# A nanobody against a UPF0506 domain from Digenea

A tyrosine projects from a loop near the C-terminus of our target, a UPF0506 domain-containing protein from Digenea, possibly shown as a single domain. Its ring offers a greasy face and its hydroxyl can form hydrogen bonds. Our binder is a nanobody of 126 residues.

Target sequence: MQFTQTTSIFTALLMLLVVSNTERCGQLGEKCSRFYKDQLPCCWPNKCQQVDEYTGKCVTCIKTDEFCVDSSECCSKSCHLYLCT

Starting nanobody: QVQLVESGGGSVQAGGSLRLSCAASGNTSSINVMGWFRQAPGKEREGVAALITKGDRTYYADSVKGRFTVSLDNAKNTVYLQMNSLKPEDTALYYCAALAYVYNVSTGKWDKYDYWGQGTQVTVSA

Co-folded model of the target and the binder:
Amino acid sequence: MQFTQTTSIFTALLMLLVVSNTERCGQLGEKCSRFYKDQLPCCWPNKCQQVDEYTGKCVTCIKTDEFCVDSSECCSKSCHLYLCT
Amino acid sequence: QVQLVESGGGSVQAGGSLRLSCAASGNTSSINVMGWFRQAPGKEREGVAALITKGDRTYYADSVKGRFTVSLDNAKNTVYLQMNSLKPEDTALYYCAALAYVYNVSTGKWDKYDYWGQGTQVTVSA
């Protein structure tokens, strides 16, 4: 078996060091907030799913019963009364 | 418990303006979002505008951008909807709404509560 998959711990660490300090938006799974103004937005097309009063998480679509303002944000494509249905 | 009281609805000619008010009372410190929805006869209720109470973000339906403005008076716990350049298609029953996140010590989780006003009628004649 060839070791063409050279993703070692050192290679993964080098990739992380190159990418992390230039981002202007939150990557998938990173912290965000829709309720506080000095938080970075999630990188398009990801959405900020508010988890509690203070913090959210960048997701591909917002789950059922989570805060929304527009139907396109929801995994269901339905935002009813501030909550994804 | 939160109570929402709307006012300012009425009849106006196309091109006119109205200002809606929604006063919140009760446990208002837990409110994270306040805003406006509307429902025309035979249509589903739709979002009009939303305001994040502890930040400065606002959101608008595309159909009202540039004509409607949502704002908050924190001292009075009152959100306003200034409606300018009104059109007959803006005719609807307008509802104030609020969303609150409340920590539940019994479950260790955050609960979400939505609150609604009774609605105020806006009628725009051609």
């Amino acid at each position: 078996m060839q070791f063409t998959q050279t993703t070692s711990i050192f290679t993964a660490l080098l990739m992380l060091l190159v990418v992390s300090n230039t981002e202007r938006c939150g990557q998938l799974g990173e912290k965000c907030s829709r309720f506080y103004k000095d938080q970075l937005p999630c990188c398009w097309p990801n959405k900020c799913q508010q988890v509690d009063e203070y913090t959210g998480k960048c997701v591909t679509c917002i789950k059922t019963d989570e805060f929304c303002v527009d139907s396109s944000e929801c995994c269901s494509k339905s935002c009813h009364l501030y909550l994804c249905t | 418990q939160v109570q929402l009281v709307e006012s300012g609805g009425g009849s106006v000619q196309a091109g006119g303006s109205l200002r809606l008010s929604c006063a919140a009372s009760g446990n208002t410190s837990s409110i994270n979002v306040m805003g406006w929805f509307r429902q025309a006869p035979g249509k589903e209720r739709e979002g009009v505008a939303a305001l994040i109470t502890k930040g400065d973000r606002t959101y608008y339906a595309d159909s009202v951008k540039g004509r409607f403005t949502v704002s908050l008076d924190n001292a009075k716990n009152t959100v306003y909807l200034q409606m300018n350049s009104l059109k007959p298609e803006d005719t609807a029953l307008y509802y104030c709404a609020a969303l609150a996140y409340v920590y539940n010590v019994s479950t260790g989780k955050w609960d979400k509560y939505d609150y609604w006003g009774q609605g105020t009628q806006v009628t725009v004649s051609a």

Every structure and binding effect here is a computer model's informed guess, and none has been measured. Residues are numbered sequentially along each chain, without an antibody numbering scheme.

That tyrosine is the target's Tyr82, and the site also includes its Phe35, Phe67 and several charged residues. All substitutions are in the binder. Each mutant is built on, and compared with, the baseline, meaning the best design so far.

## CDR1 and CDR3 against the target

Q: What would you expect G35I, in CDR1, to do to the strength of binding?

A: Probably weaken it, so the baseline stays. The backbone of binder Gly35 hydrogen-bonds to target Tyr82. Isoleucine touches the tyrosine but loses that bond, and binder Val33 and Leu99 lose their hold on it too. The added side chain seems to take space the tyrosine needs.

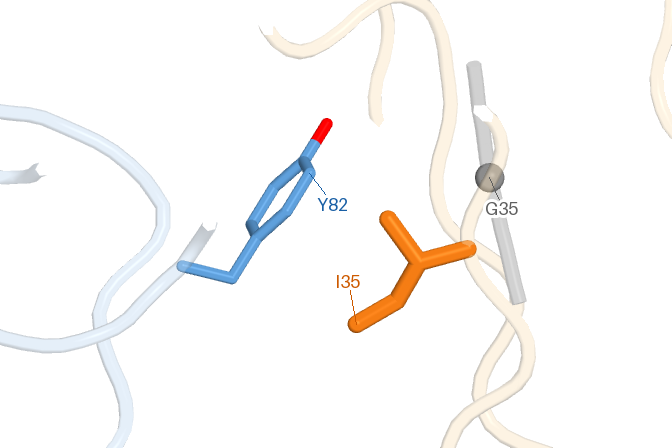
G35I beside target Tyr82, with the old side chain in gray, the new one in orange and target residues in blue. These views use one predicted model apiece and draw its polar contacts as dashes; a bond that most other predictions lack is treated as absent in the text.

Q: Does Y101S, in CDR3, favour binding or disfavour it?

A: It strongly disfavours it in the prediction, and we drop it. Binder Tyr101 lies against target Phe35, Asp52 and Glu53. With serine, the model cannot place the nanobody reliably. Serine keeps a hydroxyl but has no ring, so the broad aromatic surface is probably what matters.

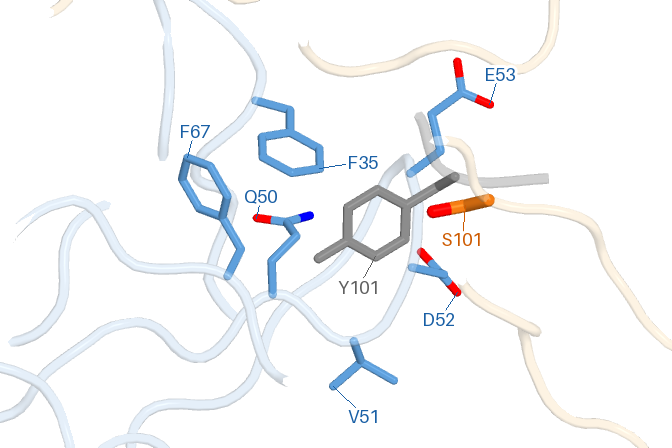
Y101S with target Phe35, Phe67 and the stretch from Gln50 to Glu53.

Q: Would you tag K109R, in CDR3, as better, worse or a tie?

A: A predicted tie, and we keep the lysine. Neither side chain makes lasting contact with the target. Exchanging one positive residue for another away from the interface gives little reason for change.

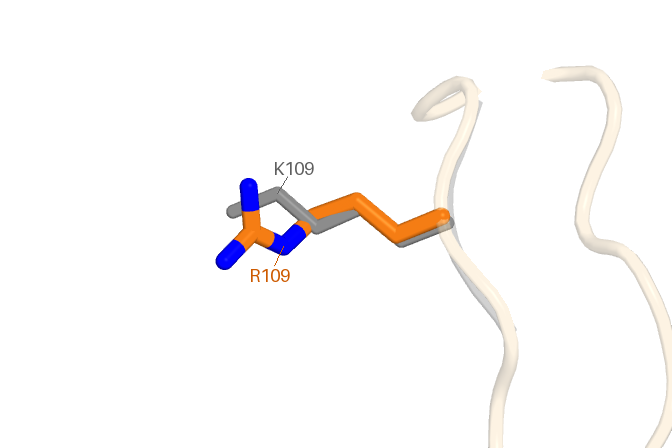
K109R, with no target residue near enough to be drawn.

Q: What should D114P, in CDR3, do to binding, if anything?

A: It is predicted to strengthen it greatly, and this mutant becomes the baseline. Binder Asp114 has no consistent partner, whereas proline rests against target Leu83. Elsewhere, the backbone of binder Trp36 gains a hydrogen bond to target Tyr82, and binder Arg57 reaches target Lys37. A nonpolar ring suits a leucine neighbour better than a carboxylate does, and proline may also steady the loop.

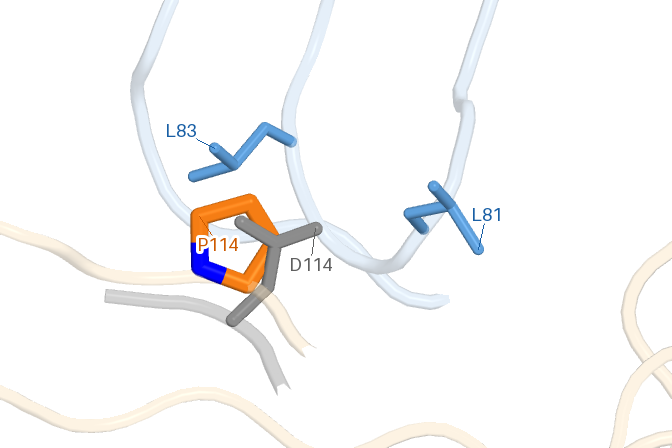
D114P beside target Leu81 and Leu83.

## The patch formed by target Phe35, Phe67 and Tyr82

Q: Do N32I and V33H, together in CDR1, favour binding or disfavour it?

A: The model has them disfavouring it heavily, so neither is kept. Binder Asn32 touches target Phe35, while Val33 nestles among target Phe35, Phe67 and Tyr82. The mutant has no dependable bound arrangement. A larger, polar histidine may fit badly among those rings, though the pairing prevents us from blaming it alone.

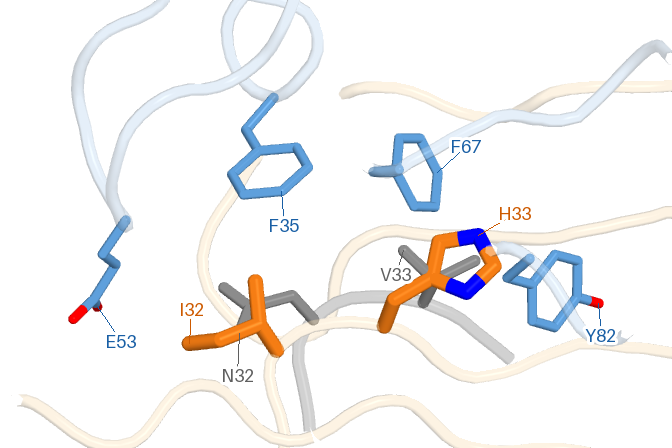
N32I and V33H with target Phe35, Glu53, Phe67 and Tyr82.

Q: Is V33W, by itself, better, worse or a tie?

A: Far worse by prediction, and valine stays. The binding mode again becomes uncertain. Tryptophan might seem a natural partner for the aromatic rings around binder Val33, but the space between them is probably much too small for it.

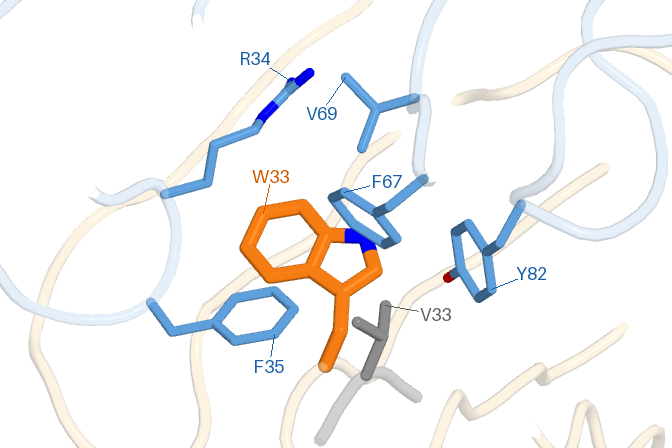
V33W among target Arg34, Phe35, Phe67, Val69 and Tyr82.

Q: What would you expect from G35M in CDR1 combined with R57E in CDR2?

A: Probably weaker binding, and we discard both. Methionine touches target Tyr82, but the backbone hydrogen bonds to it from binder positions 35 and 36 disappear. Binder Arg57 hydrogen-bonds to the backbone of target Ser33 and Arg34; glutamate cannot donate those bonds and retains only contact with target Lys37. Either loss could account for the result.

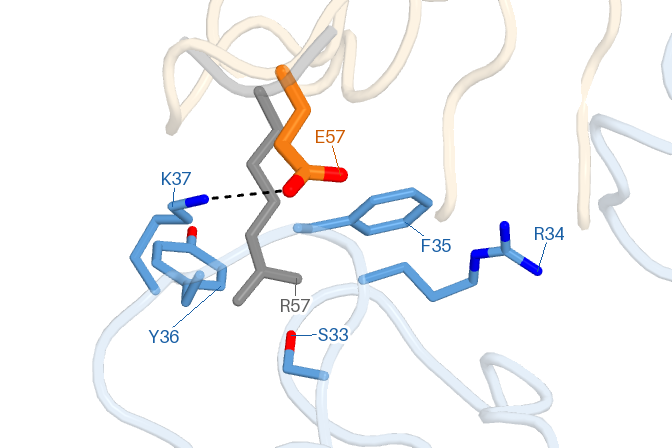
R57E alongside the target loop from Ser33 to Lys37.

Q: Does A97L, at the start of CDR3, help binding or hinder it?

A: It is predicted to hinder it, so alanine remains. Binder Ala97 touches target Tyr82, and leucine reaches Leu81 as well. Binder Asp56 gains a salt bridge with target Lys37, while binder Arg57 loses touch with that lysine. These contacts do not explain the decline, although crowding beside the tyrosine is possible.

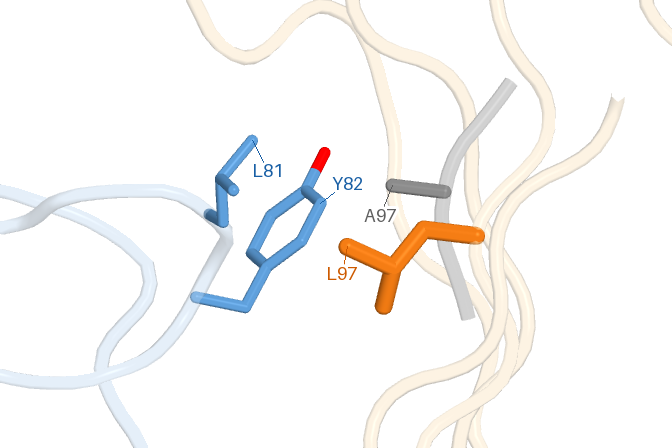
A97L next to target Leu81 and Tyr82.

Q: Which tag fits L99I, in CDR3: better, worse or tie?

A: Worse, by a large computed margin, and the baseline stands. Binder Leu99 spans target Phe67, Tyr82 and Leu83, but isoleucine no longer reaches Phe67. The two side chains are equal in size and similarly greasy. Isoleucine branches nearer the backbone, so shape is the likely difference.

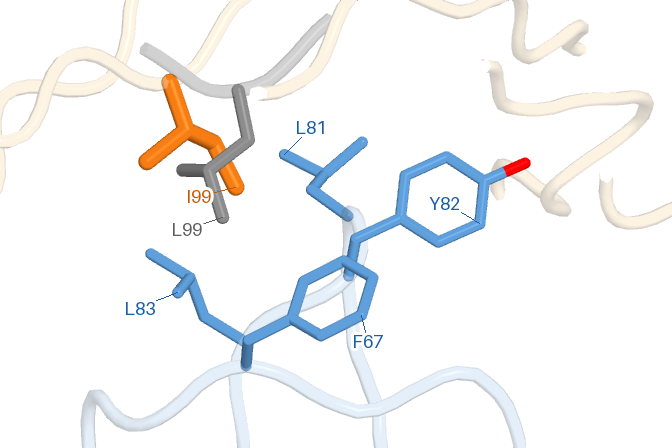
L99I with target Phe67, Leu81, Tyr82 and Leu83.

## The three CDRs around the same patch

Q: What do you expect D56G and Y59D, both in CDR2, to do to binding?

A: Probably weaken it a great deal, so neither goes forward. Binder Asp56 only grazes target Lys37, and binder Tyr59 leans on target Val69. Neither replacement holds a contact, and the backbone of binder Ala49 loses its hydrogen bond to target Tyr82. Aspartate is a poor partner for valine, and glycine may loosen the loop, but we cannot separate their effects.

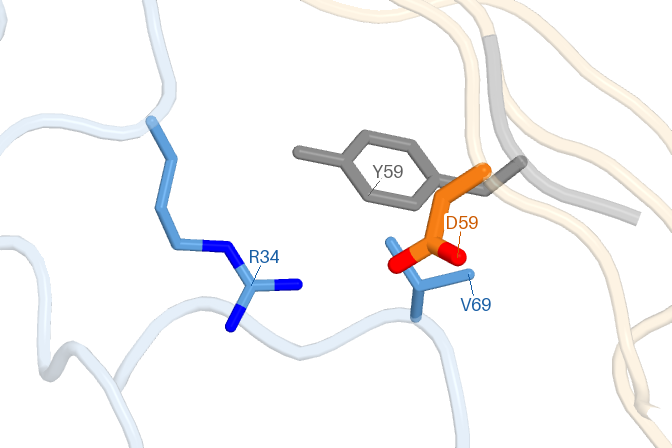
Y59D near target Arg34 and Val69.

Q: Do M34Y and G35A, in CDR1, favour binding or disfavour it?

A: They disfavour it sharply in the model, and both are dropped. Binder Met34 brushes target Tyr82, while its replacement makes no stable contact. Alanine touches Tyr82, but the backbone bonds from binder positions 35 and 36 are lost, as is the contact from binder Val33. Even a methyl group may be too much here, though M34Y could share responsibility.

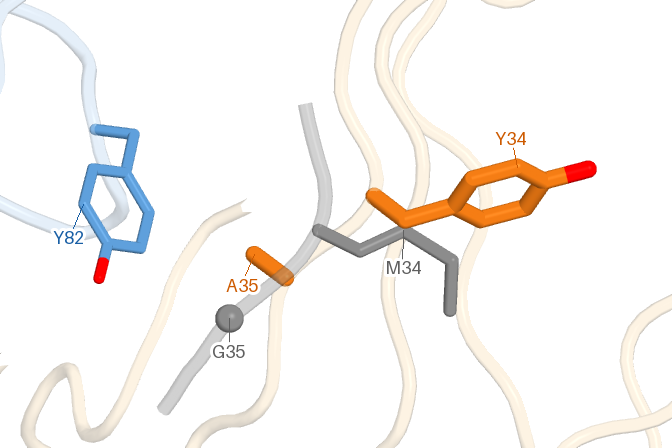
M34Y and G35A beside target Tyr82.

Q: Is N32L in CDR1 with Y101F in CDR3 better, worse or a tie?

A: Better, the model predicts, and both enter the baseline. Binder Leu32 keeps the asparagine's contact with target Phe35 and adds Glu53. Binder Phe101 still meets target Phe35 and Asp52, but exchanges Glu53 for Gln50 and Val51. Binder Trp110 also shifts toward target Val51, and binder Lys112 gives up a hydrogen bond to the backbone of target Asp65.

Less polar side chains plausibly suit the surroundings of target Phe35, although neither substitution can take sole credit. Taken with Y101S, this suggests that position 101 needs its ring and can spare its hydroxyl.

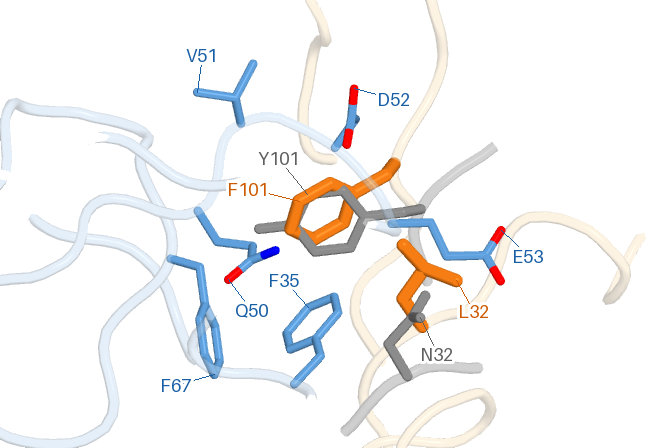
N32L and Y101F with target Phe35, Phe67 and the stretch from Gln50 to Glu53.

Q: What would you expect I52A, in CDR2, to do to the strength of binding?

A: Probably strengthen it, and we carry it forward in the baseline. Alanine touches target Phe35 just as isoleucine does, and binder Arg57 gains a backbone-to-backbone hydrogen bond with that phenylalanine. Removing bulk may let the two main chains move close enough to pair.

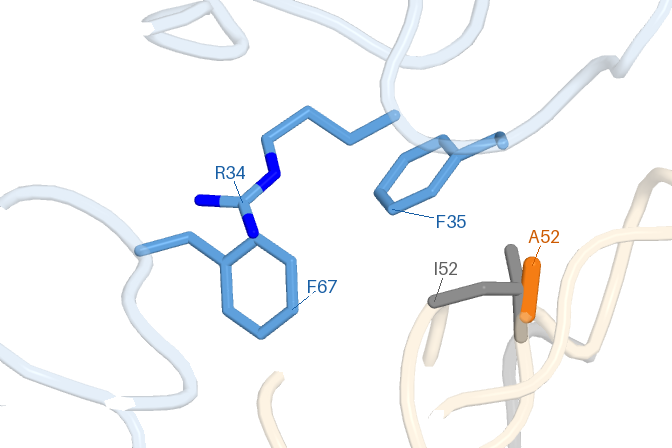
I52A near target Arg34, Phe35 and Phe67.

Q: Does V33L, in CDR1, favour binding or disfavour it?

A: It is computed to disfavour it, so we retain valine. Leucine keeps contact with target Phe67 and Tyr82 but loses Phe35. As the histidine and tryptophan mutants also suggest, this space seems to fit a compact side chain that can touch all the surrounding rings.

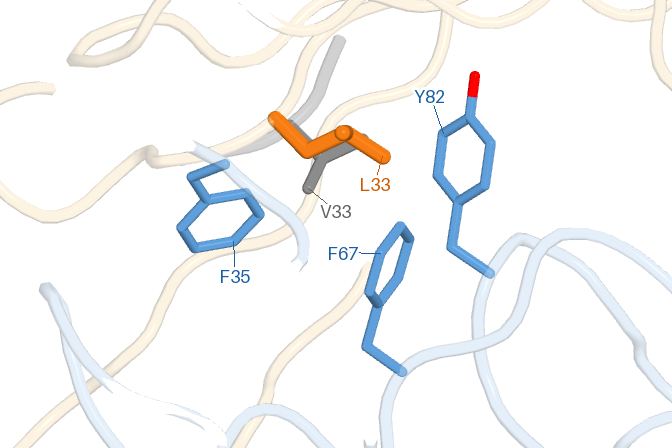
V33L among target Phe35, Phe67 and Tyr82.

## CDR2 and the base of CDR1

Q: How would you tag M34V in CDR1 with Y59R in CDR2: better, worse or tie?

A: Much worse in the prediction, and neither is kept. Valine, like methionine, only skims target Tyr82. Binder Tyr59 now hydrogen-bonds to the backbone of target Arg34 as well as touching Val69, and arginine preserves only the Val69 contact. The backbone bond from binder Trp36 to target Tyr82 also goes. Both mutants that replace Tyr59 fare badly, but each carries a second substitution, so its importance remains an inference.

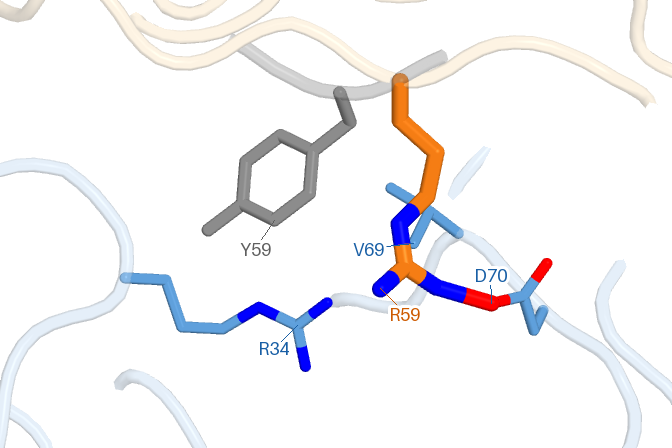
Y59R with target Arg34, Val69 and Asp70.

Q: What should G55K, in CDR2, do to binding, if anything?

A: It is expected to weaken it severely, so glycine stays. Binder Gly55 makes only glancing contact with target Phe35 and Tyr36. Lysine presses against both, hydrogen-bonds to Tyr36 and forms a salt bridge with target Glu53. However, binder Asp56 and Arg57 lose their backbone pairing with target Phe35, and Asp56 loses its bond to the backbone of target Lys37. Glycine probably permits a turn shape worth more than the new side-chain contacts.

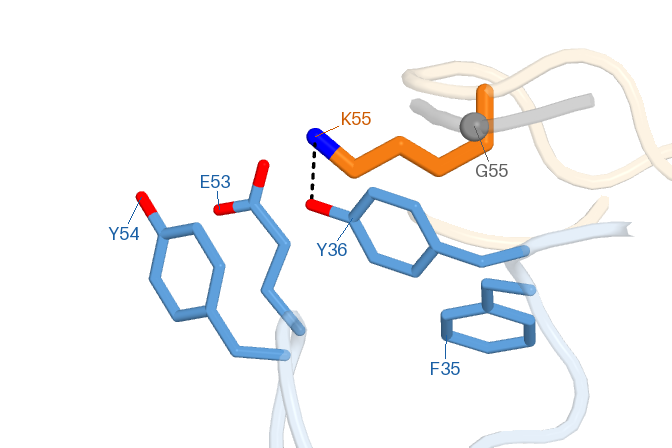
G55K with target Phe35, Tyr36, Glu53 and Tyr54.

Q: Does D56E, in CDR2, favour binding or disfavour it?

A: Neither, it seems from the prediction, and the baseline keeps aspartate. Glutamate preserves the backbone pairing with target Phe35, the hydrogen bond to the backbone of target Lys37 and the contact with that lysine. It also touches target Tyr36, to no evident benefit. Either acidic side chain appears to serve.

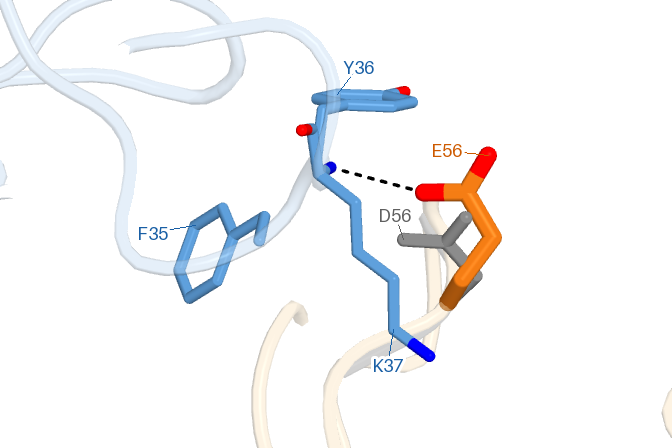
D56E beside target Phe35, Tyr36 and Lys37.

Q: Is G35S, in CDR1, better, worse or a tie?

A: Far worse, as modelled, and we leave it behind. Serine touches target Tyr82, but the backbone bonds from binder positions 35 and 36 vanish, along with the contacts that binder Val33 and Ala97 make with the ring. Every replacement tried for Gly35, small or large, loses its hydrogen bond. The tyrosine apparently needs the room that only glycine leaves.

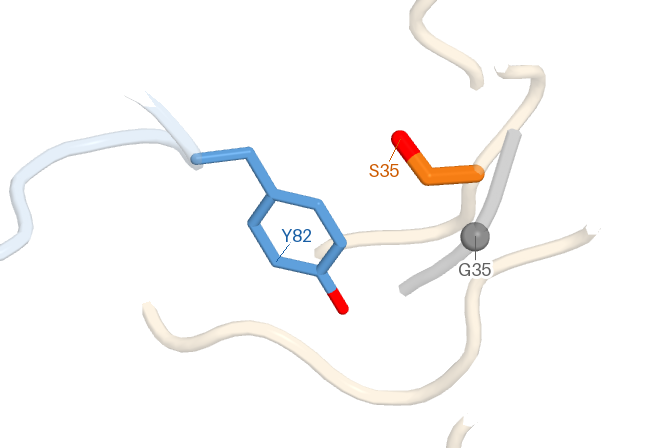
G35S beside target Tyr82.

## What this target wants from a binder

The best design overall carries N32L, I52A, Y101F and D114P. It is predicted to bind far better than the starting nanobody, with a confidently modelled interface.

Final nanobody: QVQLVESGGGSVQAGGSLRLSCAASGNTSSILVMGWFRQAPGKEREGVAALATKGDRTYYADSVKGRFTVSLDNAKNTVYLQMNSLKPEDTALYYCAALAFVYNVSTGKWDKYPYWGQGTQVTVSA

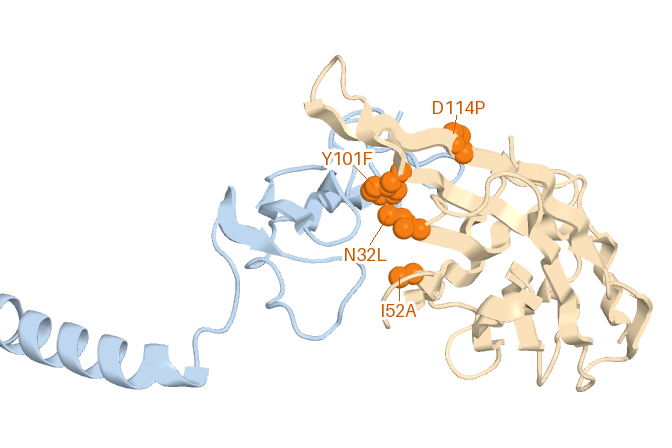
The whole final complex, with the target in pale blue, the binder in pale orange and the side chains that differ from the start as orange spheres.

The predictions favour a close-fitting pocket for target Tyr82. Binder Gly35 leaves room for it, the backbones of Gly35, Trp36 and Ala49 hydrogen-bond to it, and Phe37, Ala50 and Ala97 line the space. Binder Val33 and Leu99 bridge from this tyrosine to target Phe67, while Pro114 and Trp116 cover target Leu83 and Leu81, respectively.

Around target Phe35, they favour an aromatic ring at binder position 101, with Phe101 and Leu32 preferred as a pair. In CDR2, a small Ala52 and a flexible Gly55 appear to let positions 56 and 57 pair with the target's backbone. Position 56 accepts either acid, and Arg57 and Tyr59 seem worth keeping, although neither is tested alone.

The predictions argue against any side chain at binder position 35, extra bulk at 33 or 97, altered branching at 99 and loss of the ring at 101. They also warn against gaining side-chain contacts at the expense of backbone hydrogen bonds.